Designing a three-helix minibinder against a phage DNA-binding protein

The target is a phage DNA-binding protein, and the chain used here may be only one domain of it. The binder is a minibinder, a small standalone protein, and it meets the target through all three of its helices. Every structure and every effect on binding described below was computed by a structure prediction model that scores interfaces; nothing was measured.

Target sequence: MRSAKTSLKLDEWRKRKGYTQISFAKKLGVSPSTYNIWENNPEMIKPKDAFKIAESLEVSIDEIIFLKEQSYFKYVLIEELNDRATTTK

The site combines greasy surface with a good deal of charge. Its helices offer Pro47, Ala50, Phe51, Phe73, Val76, Leu77 and Leu81, and a loop running from Ile64 to Leu67 adds both hydrophobic side chains and exposed backbone. Acidic residues surround these patches: Glu55, Asp62, Glu63, Glu79, Glu80 and Asp83. Lys5 and Lys48 are the nearby basic ones.

Starting binder sequence: SEEEEEDREELIELMNRIANLLYYIKKQYEKLDPKDEEDREDFKRLLRRALEILERLIEIATKIGNPFLVEIFKILYEKEKKLYEELQ

A model of the two together, with the target as the first chain:
């Protein structure tokens, strides 16, 4: 319900849940500088930490946007389909 | 119908979510050390979530009667499942 129709960037989720960067970093057990880097480069976050973030925000990991552009979807599909065509097994 | 419109809306939403997740999975796989058991298991958790979303996408595409989308989602599913099994 709460995010079935919405995916948000990490900073948008944090703000929606009422955290500052400092208070959220403290909740996650990381330095504010580390957390700031993550918000600006979310693909750098390792899966372990990304799951912890998602759990802390009470969302699924797929509801956090790691992409900077929405048009990336067709690029992802083209790359995956091309791998299928050239590799097969 | 209203049910058909709701199905199409869920399909679009999940397509966006799977694209976002597959992008992240690709970035993590590029730097994965498969010898690090913790990193490998955390990465496999991402794959399990992707497989869950793809199963739902296949279900919706089947319900709305779009065989092209069913085929696409099955190709993606089999690719991610094969990767998951290779990391066991």
């Amino acid at each position: 319900m709460r995010s079935a129709k919405t995916s948000l960037k990490l900073d948008e989720w944090r703000k929606r849940k009422g955290y500052t960067q400092i208070s959220f970093a403290k909740k996650l057990g990381v330095s504010p500088s580390t957390y700031n880097i993550w918000e600006n480069n979310p693909e750098m976050i390792k899966p372990k930490d990304a799951f912890k973030i998602a759990e802390s925000l009470e969302v699924s990991i797929d509801e956090i946007i790691f992409l900077k552009e929405q048009s990336y979807f067709k690029y992802v599909l083209i790359e995956e389909l091309n791998d299928r065509a050239t590799t097969t097994k | 119908s209203e049910e058909e419109e709701e199905d199409r809306e869920e399909l679009i939403e999940l397509m966006n979510r799977i694209a976002n997740l597959l992008y992240y999975i690709k970035k993590q796989y590029e730097k994965l050390d498969p010898k690090d058991e913790e990193d490998r298991e955390d990465f496999k958790r991402l794959l399990r979530r992707a497989l869950e979303i793809l199963e739902r996408l296949i279900e919706i595409a089947t319900k709305i009667g779009n065989p092209f989308l069913v085929e696409i989602f099955k190709i993606l599913y089999e690719k991610e499942k094969k990767l998951y099994e290779e990391l066991q």

In the starting design, helix 1 of the binder lay along the loop and the Phe73 to Leu77 surface, helix 2 covered Pro47, Phe51 and Asp62, and helix 3 sat near Leu81 and the neighboring acids. Each variant below was built on the incumbent, meaning the best design up to that point.

The first variant carried E80K, on helix 3 of the binder, and was predicted to bind better than the starting design. The binder's Glu80 had sat close to the target's own Glu80, two negative charges facing each other. Lys80 formed a salt bridge with that target residue instead, and replacing repulsion with attraction probably explains the gain. The binder's Lys79 gave up its salt bridge to the same glutamate, while Lys26 gained one with the target's Glu79. E80K became the incumbent.

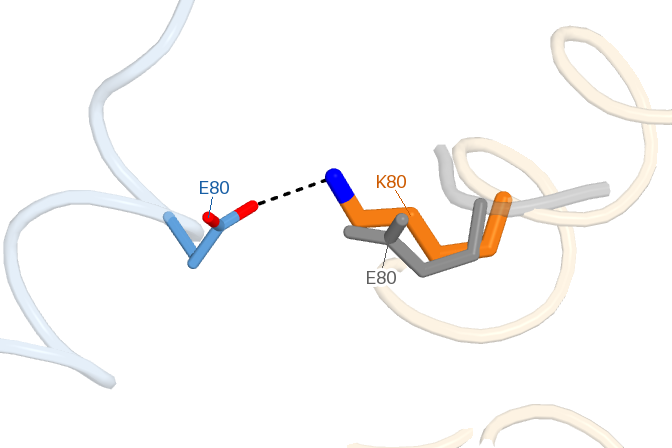
Close-up of E80K, with the old side chain in gray, the new one in orange and the target's Glu80 in blue. These views use one predicted model apiece and draw its polar contacts as dashes; the text goes by what most predictions agree on, which may be fewer bonds.

Next came E9L, near the start of helix 1. Predicted binding was essentially unchanged, and the incumbent stayed as it was. Glu9 had only grazed the target's Arg2, and Leu9 made no lasting contact at all. A residue with so little to do at the interface probably had little to lose.

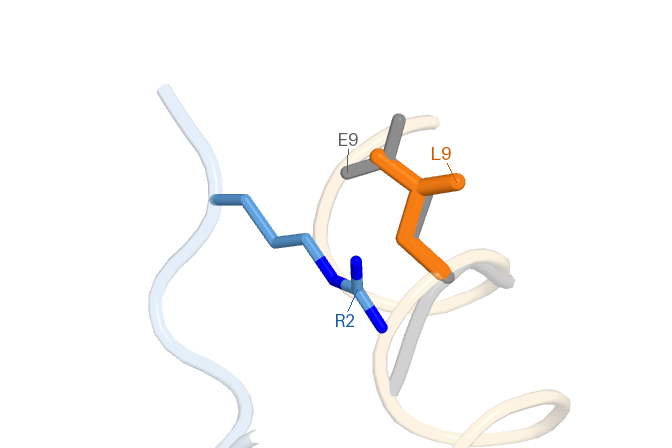
Close-up of E9L beside the target's Arg2.

L22W put a much larger side chain in the middle of helix 1, and predicted binding was weaker, so the mutation was not kept. Leu22 had rested against the target's Glu80. Trp22 did more locally, touching Val76 as well and hydrogen bonding to Glu80. However, the neighboring Asn20 lost its hydrogen bonds to the backbone of the target's Ile64, Phe66 and Leu67. The added bulk may have cost more there than it earned.

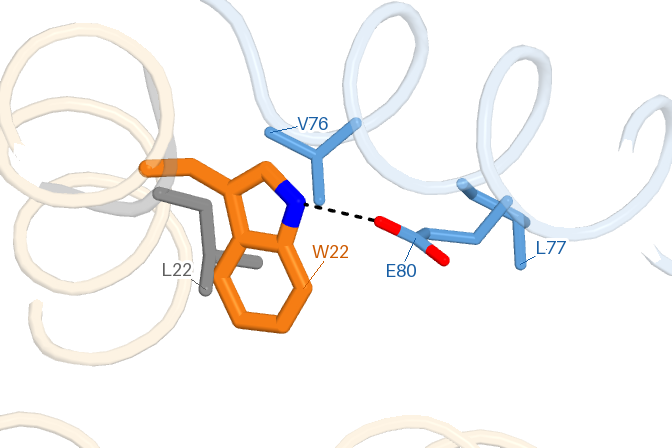
Close-up of L22W with the target's Val76, Leu77 and Glu80.

The next variant paired Y23L on helix 1 with R45K on helix 2. Together they were predicted to impair binding, and the incumbent was retained. Tyr23 had packed against the target's Phe66, Leu67 and Val76; Leu23 kept only Leu67 and added Glu69. Lys45 still lay on Phe51 but no longer formed the salt bridge that Arg45 had made with Glu55. The binder also shifted on the target, and the pair does not show which mutation mattered more.

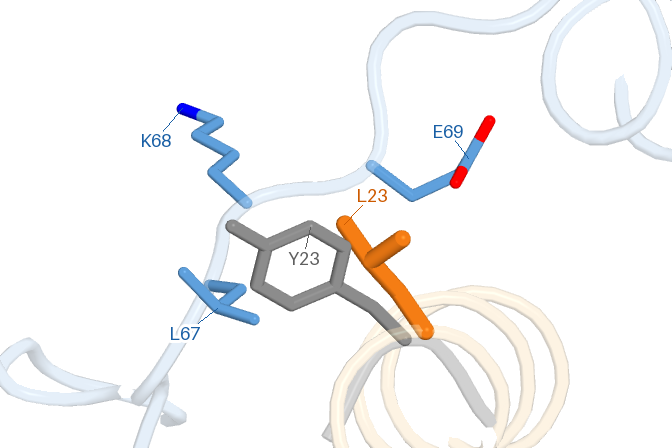
Close-up of Y23L, the old binder laid onto the new pose, with the target's Leu67, Lys68 and Glu69.

L46G, on helix 2, was predicted to be severely damaging, and it was dropped. Leu46 had packed on the target's Pro47 and Phe51, whereas Gly46 scarcely reached Phe51. Glycine has no side chain to fill a hydrophobic contact, which is the likely reason. It can also loosen a helix, though the contacts cannot show whether that happened.

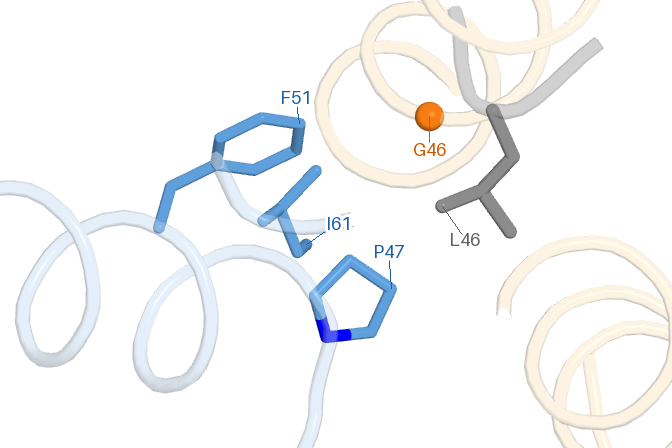
Close-up of L46G with the target's Pro47, Phe51 and Ile61.

E6I on helix 1 was then combined with I53E on helix 2. The variant was predicted to bind worse, leaving the incumbent in place. Position 6 had no steady contact before or after. Ile53 had packed on the target's Asp62, and Glu53 stayed there but brought a second negative charge alongside it. That repulsion is the more plausible cause, although the two mutations were not tested apart.

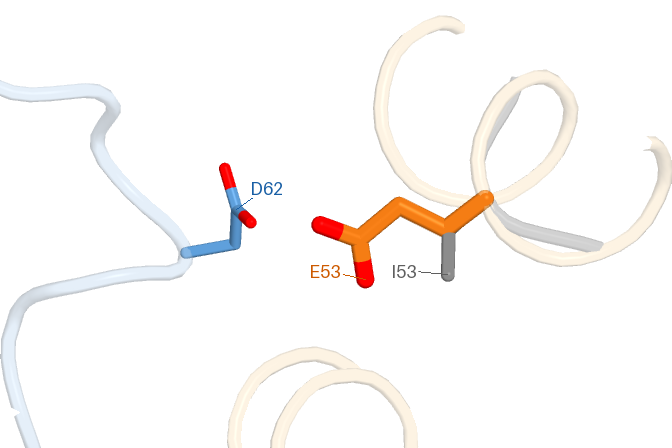
Close-up of I53E beside the target's Asp62.

With Q28L, on helix 1, predicted binding was weaker, and the incumbent was unchanged. Gln28 had hydrogen bonded to the backbone of the target's Glu43 and Ile45 while packing on Pro47. Leu28 merely packed on Glu43, and the binder's pose shifted. A leucine side chain cannot hydrogen bond, so losing those polar contacts probably hurt.

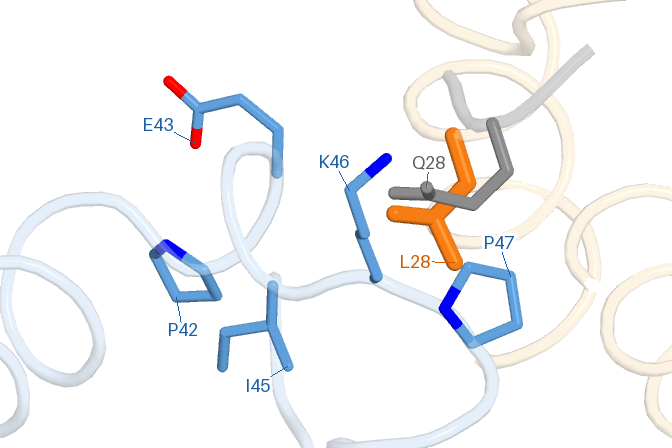
Close-up of Q28L with the target's Pro42, Glu43, Ile45, Lys46 and Pro47.

R45W tested helix 2 at a position already seen in a pair, this time alone. It was predicted to be heavily damaging and was not carried forward. Arg45 had packed on the target's Phe51 and held a salt bridge with Glu55. Trp45 kept the first contact and lost the second, which suggests that an aromatic ring does not make up for the missing positive charge.

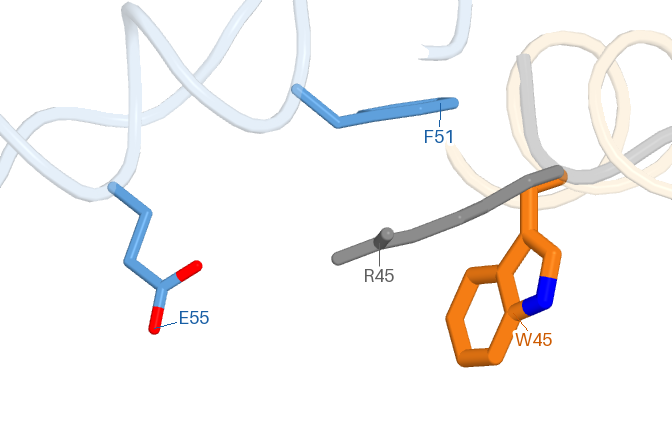
Close-up of R45W with the target's Phe51 and Glu55.

D42R and F43L, neighbors on helix 2, were introduced together. Predicted binding was far weaker, and the incumbent stood. Asp42 had sat against the target's Lys48, a pairing of opposite charges; Arg42 touched Lys48 and Pro47 but set positive against positive. Phe43 had only skimmed Pro47, and Leu43 held nothing steady. The charge reversal may account for part of the loss, but the contacts do not fully explain its size, and the mutations were not separated.

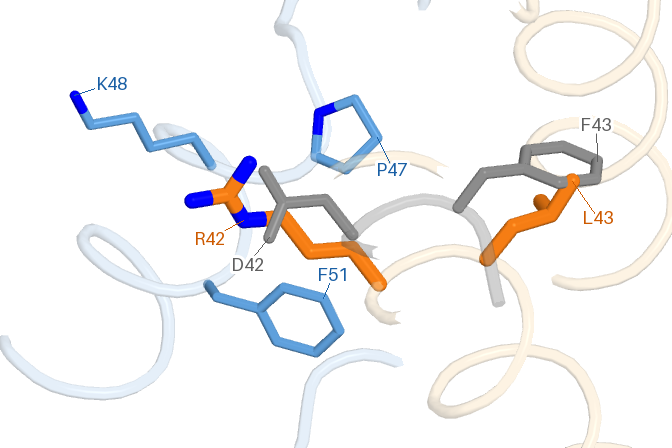
Close-up of D42R and F43L with the target's Pro47, Lys48 and Phe51.

The following variant joined R17Y on helix 1 to L83I on helix 3, and it was predicted to bind worse than the incumbent, which remained. Arg17 had formed a salt bridge with the target's Asp62 and packed on Glu63. Tyr17 still touched both and gained a hydrogen bond to Thr6, but it had no charge to offer these acids. Position 83 was at most a marginal contact, so the arginine seems the likelier loss.

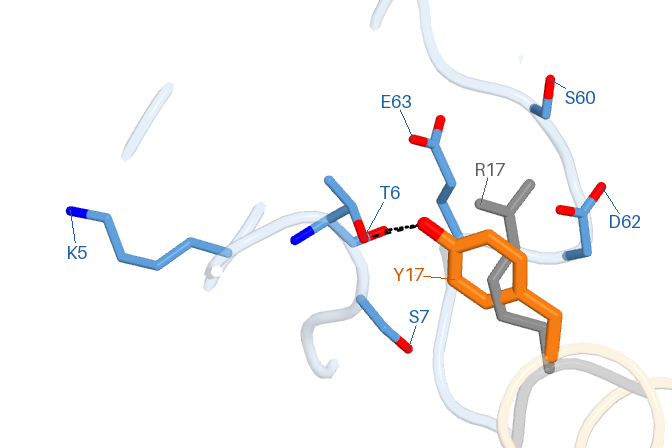
Close-up of R17Y with the target's Lys5, Thr6, Ser7, Ser60, Asp62 and Glu63.

N16F on helix 1 and I72M on helix 3 were tried as a pair, and the pair was predicted to be advantageous. Asn16 had packed on the target's Phe73 alone, while Phe16 spread over Ser7, Ile65, Gln70 and Phe73. Met72 kept the contact with Leu81 that Ile72 had made. The larger aromatic surface at position 16 is a reasonable explanation, but neither mutation was tested by itself. Both joined E80K in the new incumbent.

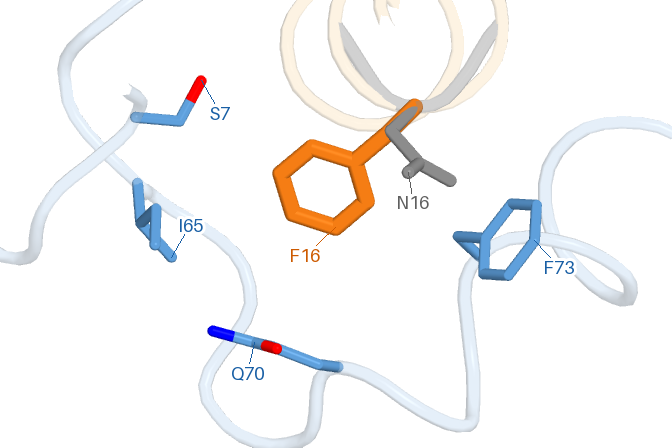
Close-up of N16F with the target's Ser7, Ile65, Gln70 and Phe73.

On that background, M15F and Y24F, both on helix 1, were combined, and they were predicted to impair binding; neither was kept. Phe15 gained packing on the target's Phe73 and Leu77, where Met15 had barely met Leu77. Phe24 held on to Glu43, Ala50 and Phe66 but lost Tyr24's hydrogen bond to the backbone of Ile45. Losing that hydroxyl group may explain the result, though the pair leaves this open.

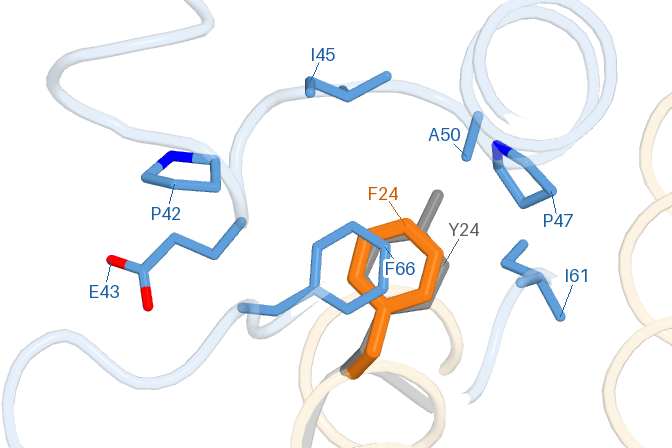
Close-up of Y24F with the target's Pro42, Glu43, Ile45, Pro47, Ala50, Ile61 and Phe66.

L22I returned to the helix 1 position where tryptophan had been tried. This time the change was predicted to be tolerated, with no real gain, and the incumbent was left alone. Ile22 touched the target's Val76 as well as the Glu80 that Leu22 had met. The two side chains are alike in size and greasiness, so a similar result is unsurprising.

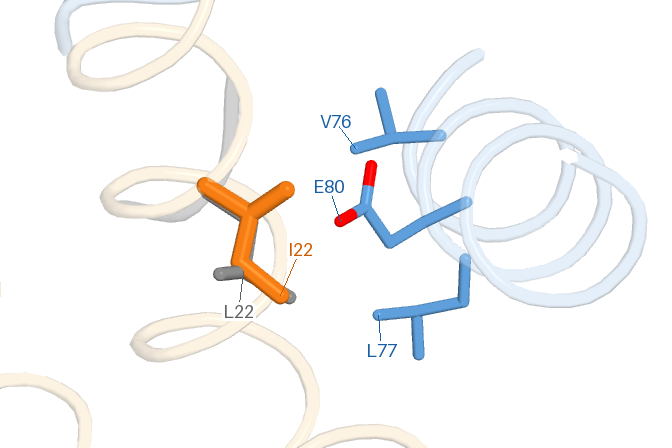
Close-up of L22I with the target's Val76, Leu77 and Glu80.

K79A, on helix 3, left predicted binding about where it was, and the incumbent did not change. Lys79 had hydrogen bonded to the backbone of the target's Glu80, Leu81 and Asp83, and Ala79 only brushed Arg84. The contacts alone would have suggested a loss; perhaps these bonds, made by a long and flexible side chain, contributed little.

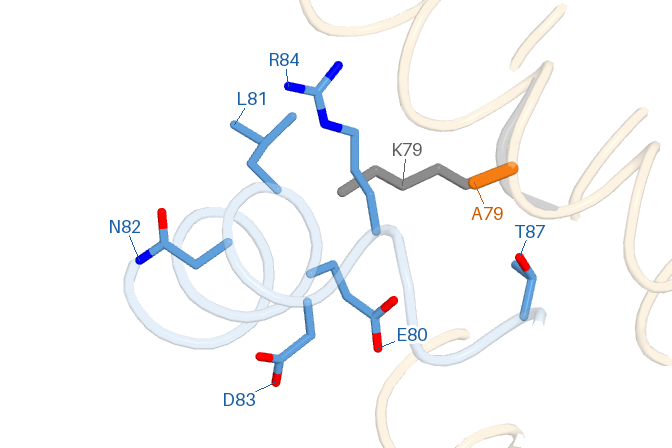
Close-up of K79A with the target's Glu80, Leu81, Asn82, Asp83, Arg84 and Thr87.

L21F, on helix 1, was likewise predicted to be neutral and was not adopted. Leu21 had packed on the target's Asp62, and Phe21 reached Ile61 too. Elsewhere, Asn20 lost its hydrogen bond to the backbone of Asp62, and Gln28 lost its bond to that of Ile45. The extra hydrophobic contact may have offset these losses.

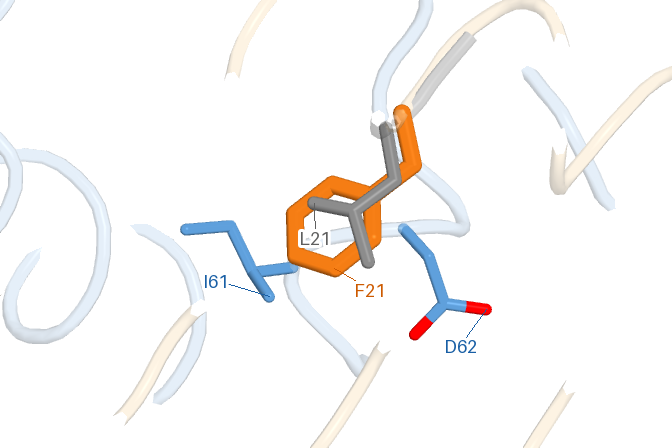
Close-up of L21F with the target's Ile61 and Asp62.

L21M was then paired with K26R, also on helix 1, and predicted binding again stayed level, so the incumbent held. Met21 covered the target's Ile61 and Asp62, much as phenylalanine had. Arg26 kept Lys26's salt bridge with Glu79 and added others with Glu80 and Asp83. More charge pairing brought no visible benefit, and the contacts do not say why.

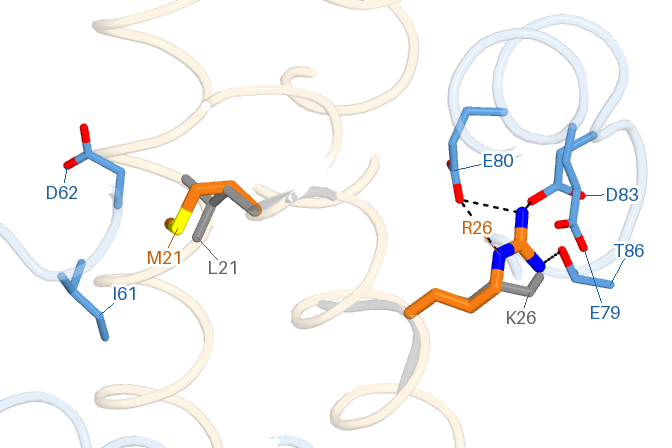
Close-up of L21M and K26R with the target's Ile61, Asp62, Glu79, Glu80, Asp83 and Thr86.

R17Y came back, now beside L76T on helix 3. The variant was predicted to bind worse, and the incumbent was retained. Tyr17 turned to the target's Lys5, Thr6 and Ser7, abandoning Asp62 and Glu63 altogether. Thr76 barely met Glu80, where Leu76 had packed on both Glu80 and Leu81. Lost charge pairing and lost greasy contact could each have contributed.

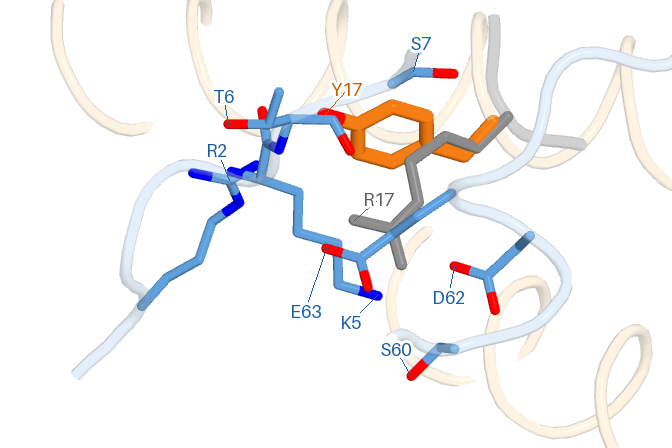
Close-up of R17Y with the target's Arg2, Lys5, Thr6, Ser7, Ser60, Asp62 and Glu63.

Q28H revisited the helix 1 glutamine. It was predicted to be tolerated, matching the incumbent without displacing it. His28 preserved the hydrogen bonds to the backbone of the target's Glu43 and Ile45, kept Pro47 and added Met44. Since leucine had been worse here, a side chain able to hydrogen bond appears to be what matters.

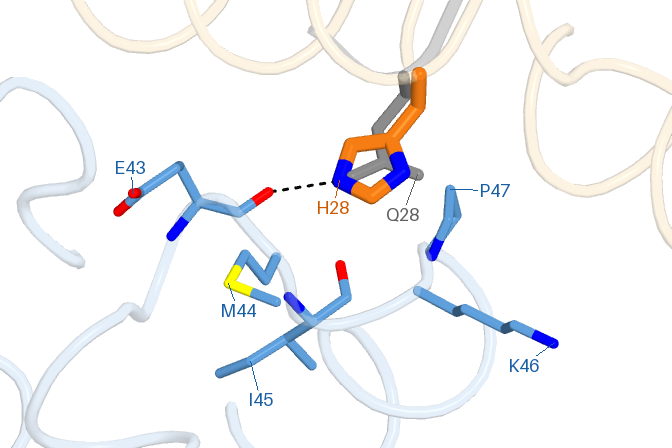
Close-up of Q28H with the target's Glu43, Met44, Ile45, Lys46 and Pro47.

Last, Y23A on helix 1 was combined with R45K on helix 2. This variant was predicted to bind worse and was set aside. Ala23 retained only Leu67 of the three target residues Tyr23 had packed on, and Lys45 again lacked the salt bridge with Glu55. The pose shifted as well. Smaller side chains at position 23 have now accompanied two losses, but always alongside R45K.

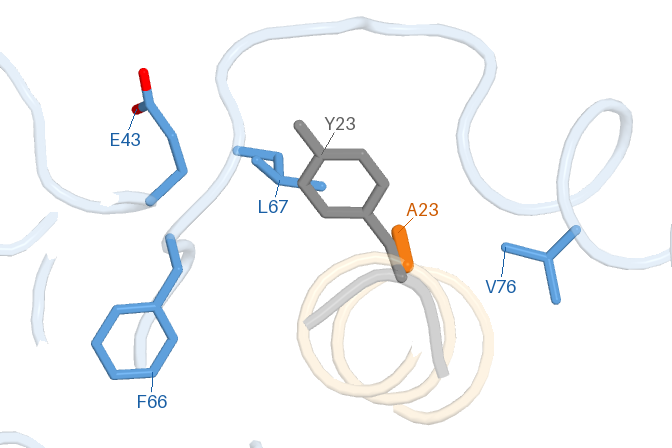
Close-up of Y23A with the target's Glu43, Phe66, Leu67 and Val76.

The best design overall therefore carried E80K, N16F and I72M, and its predicted binding was far stronger than that of the starting design.

Final binder sequence: SEEEEEDREELIELMFRIANLLYYIKKQYEKLDPKDEEDREDFKRLLRRALEILERLIEIATKIGNPFLVEMFKILYEKKKKLYEELQ

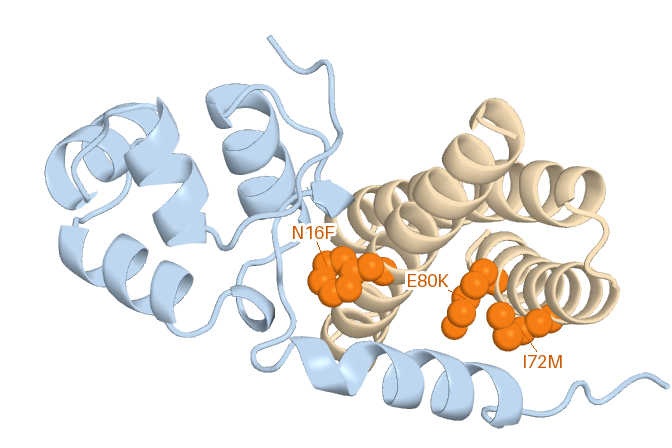
The whole final complex, target in pale blue and binder in pale orange, with the side chains that differ from the start shown as orange spheres.

Taken together, the predictions favor a binder that answers this target's acids with positive charge and its hydrophobic patches with well-sized greasy side chains. The clearest single-mutation evidence is at three positions. Position 80 favored lysine over glutamate opposite the target's Glu80. Position 46 needed a side chain such as leucine to cover Pro47 and Phe51. Position 45 favored arginine, which reaches both Phe51 and Glu55, over tryptophan.

Position 28 wants a side chain that can hydrogen bond to the backbone around Glu43 and Ile45: glutamine and histidine served equally, and leucine did not. Position 22 accepted leucine or isoleucine but not the bulk of tryptophan. Other lessons rest on paired mutations and deserve more caution: a large aromatic at 16, tyrosine at 23 and 24, arginine at 17 facing Asp62, and no negative charge at 53 beside that same aspartate. Arginine at 42, near Lys48, also looks unwise.

Positions 9, 21 and 79 appear more forgiving, which makes them reasonable places to change a residue for other reasons. Contacts were an imperfect guide throughout: removing Lys79's hydrogen bonds cost nothing visible, while Trp22 gained local contacts and still did worse. For the next design, the predictions favor protecting the Arg45, Leu46 and Gln28 contacts first, keeping negative charge away from the target's acids, and checking that any larger side chain leaves its neighbors' contacts intact.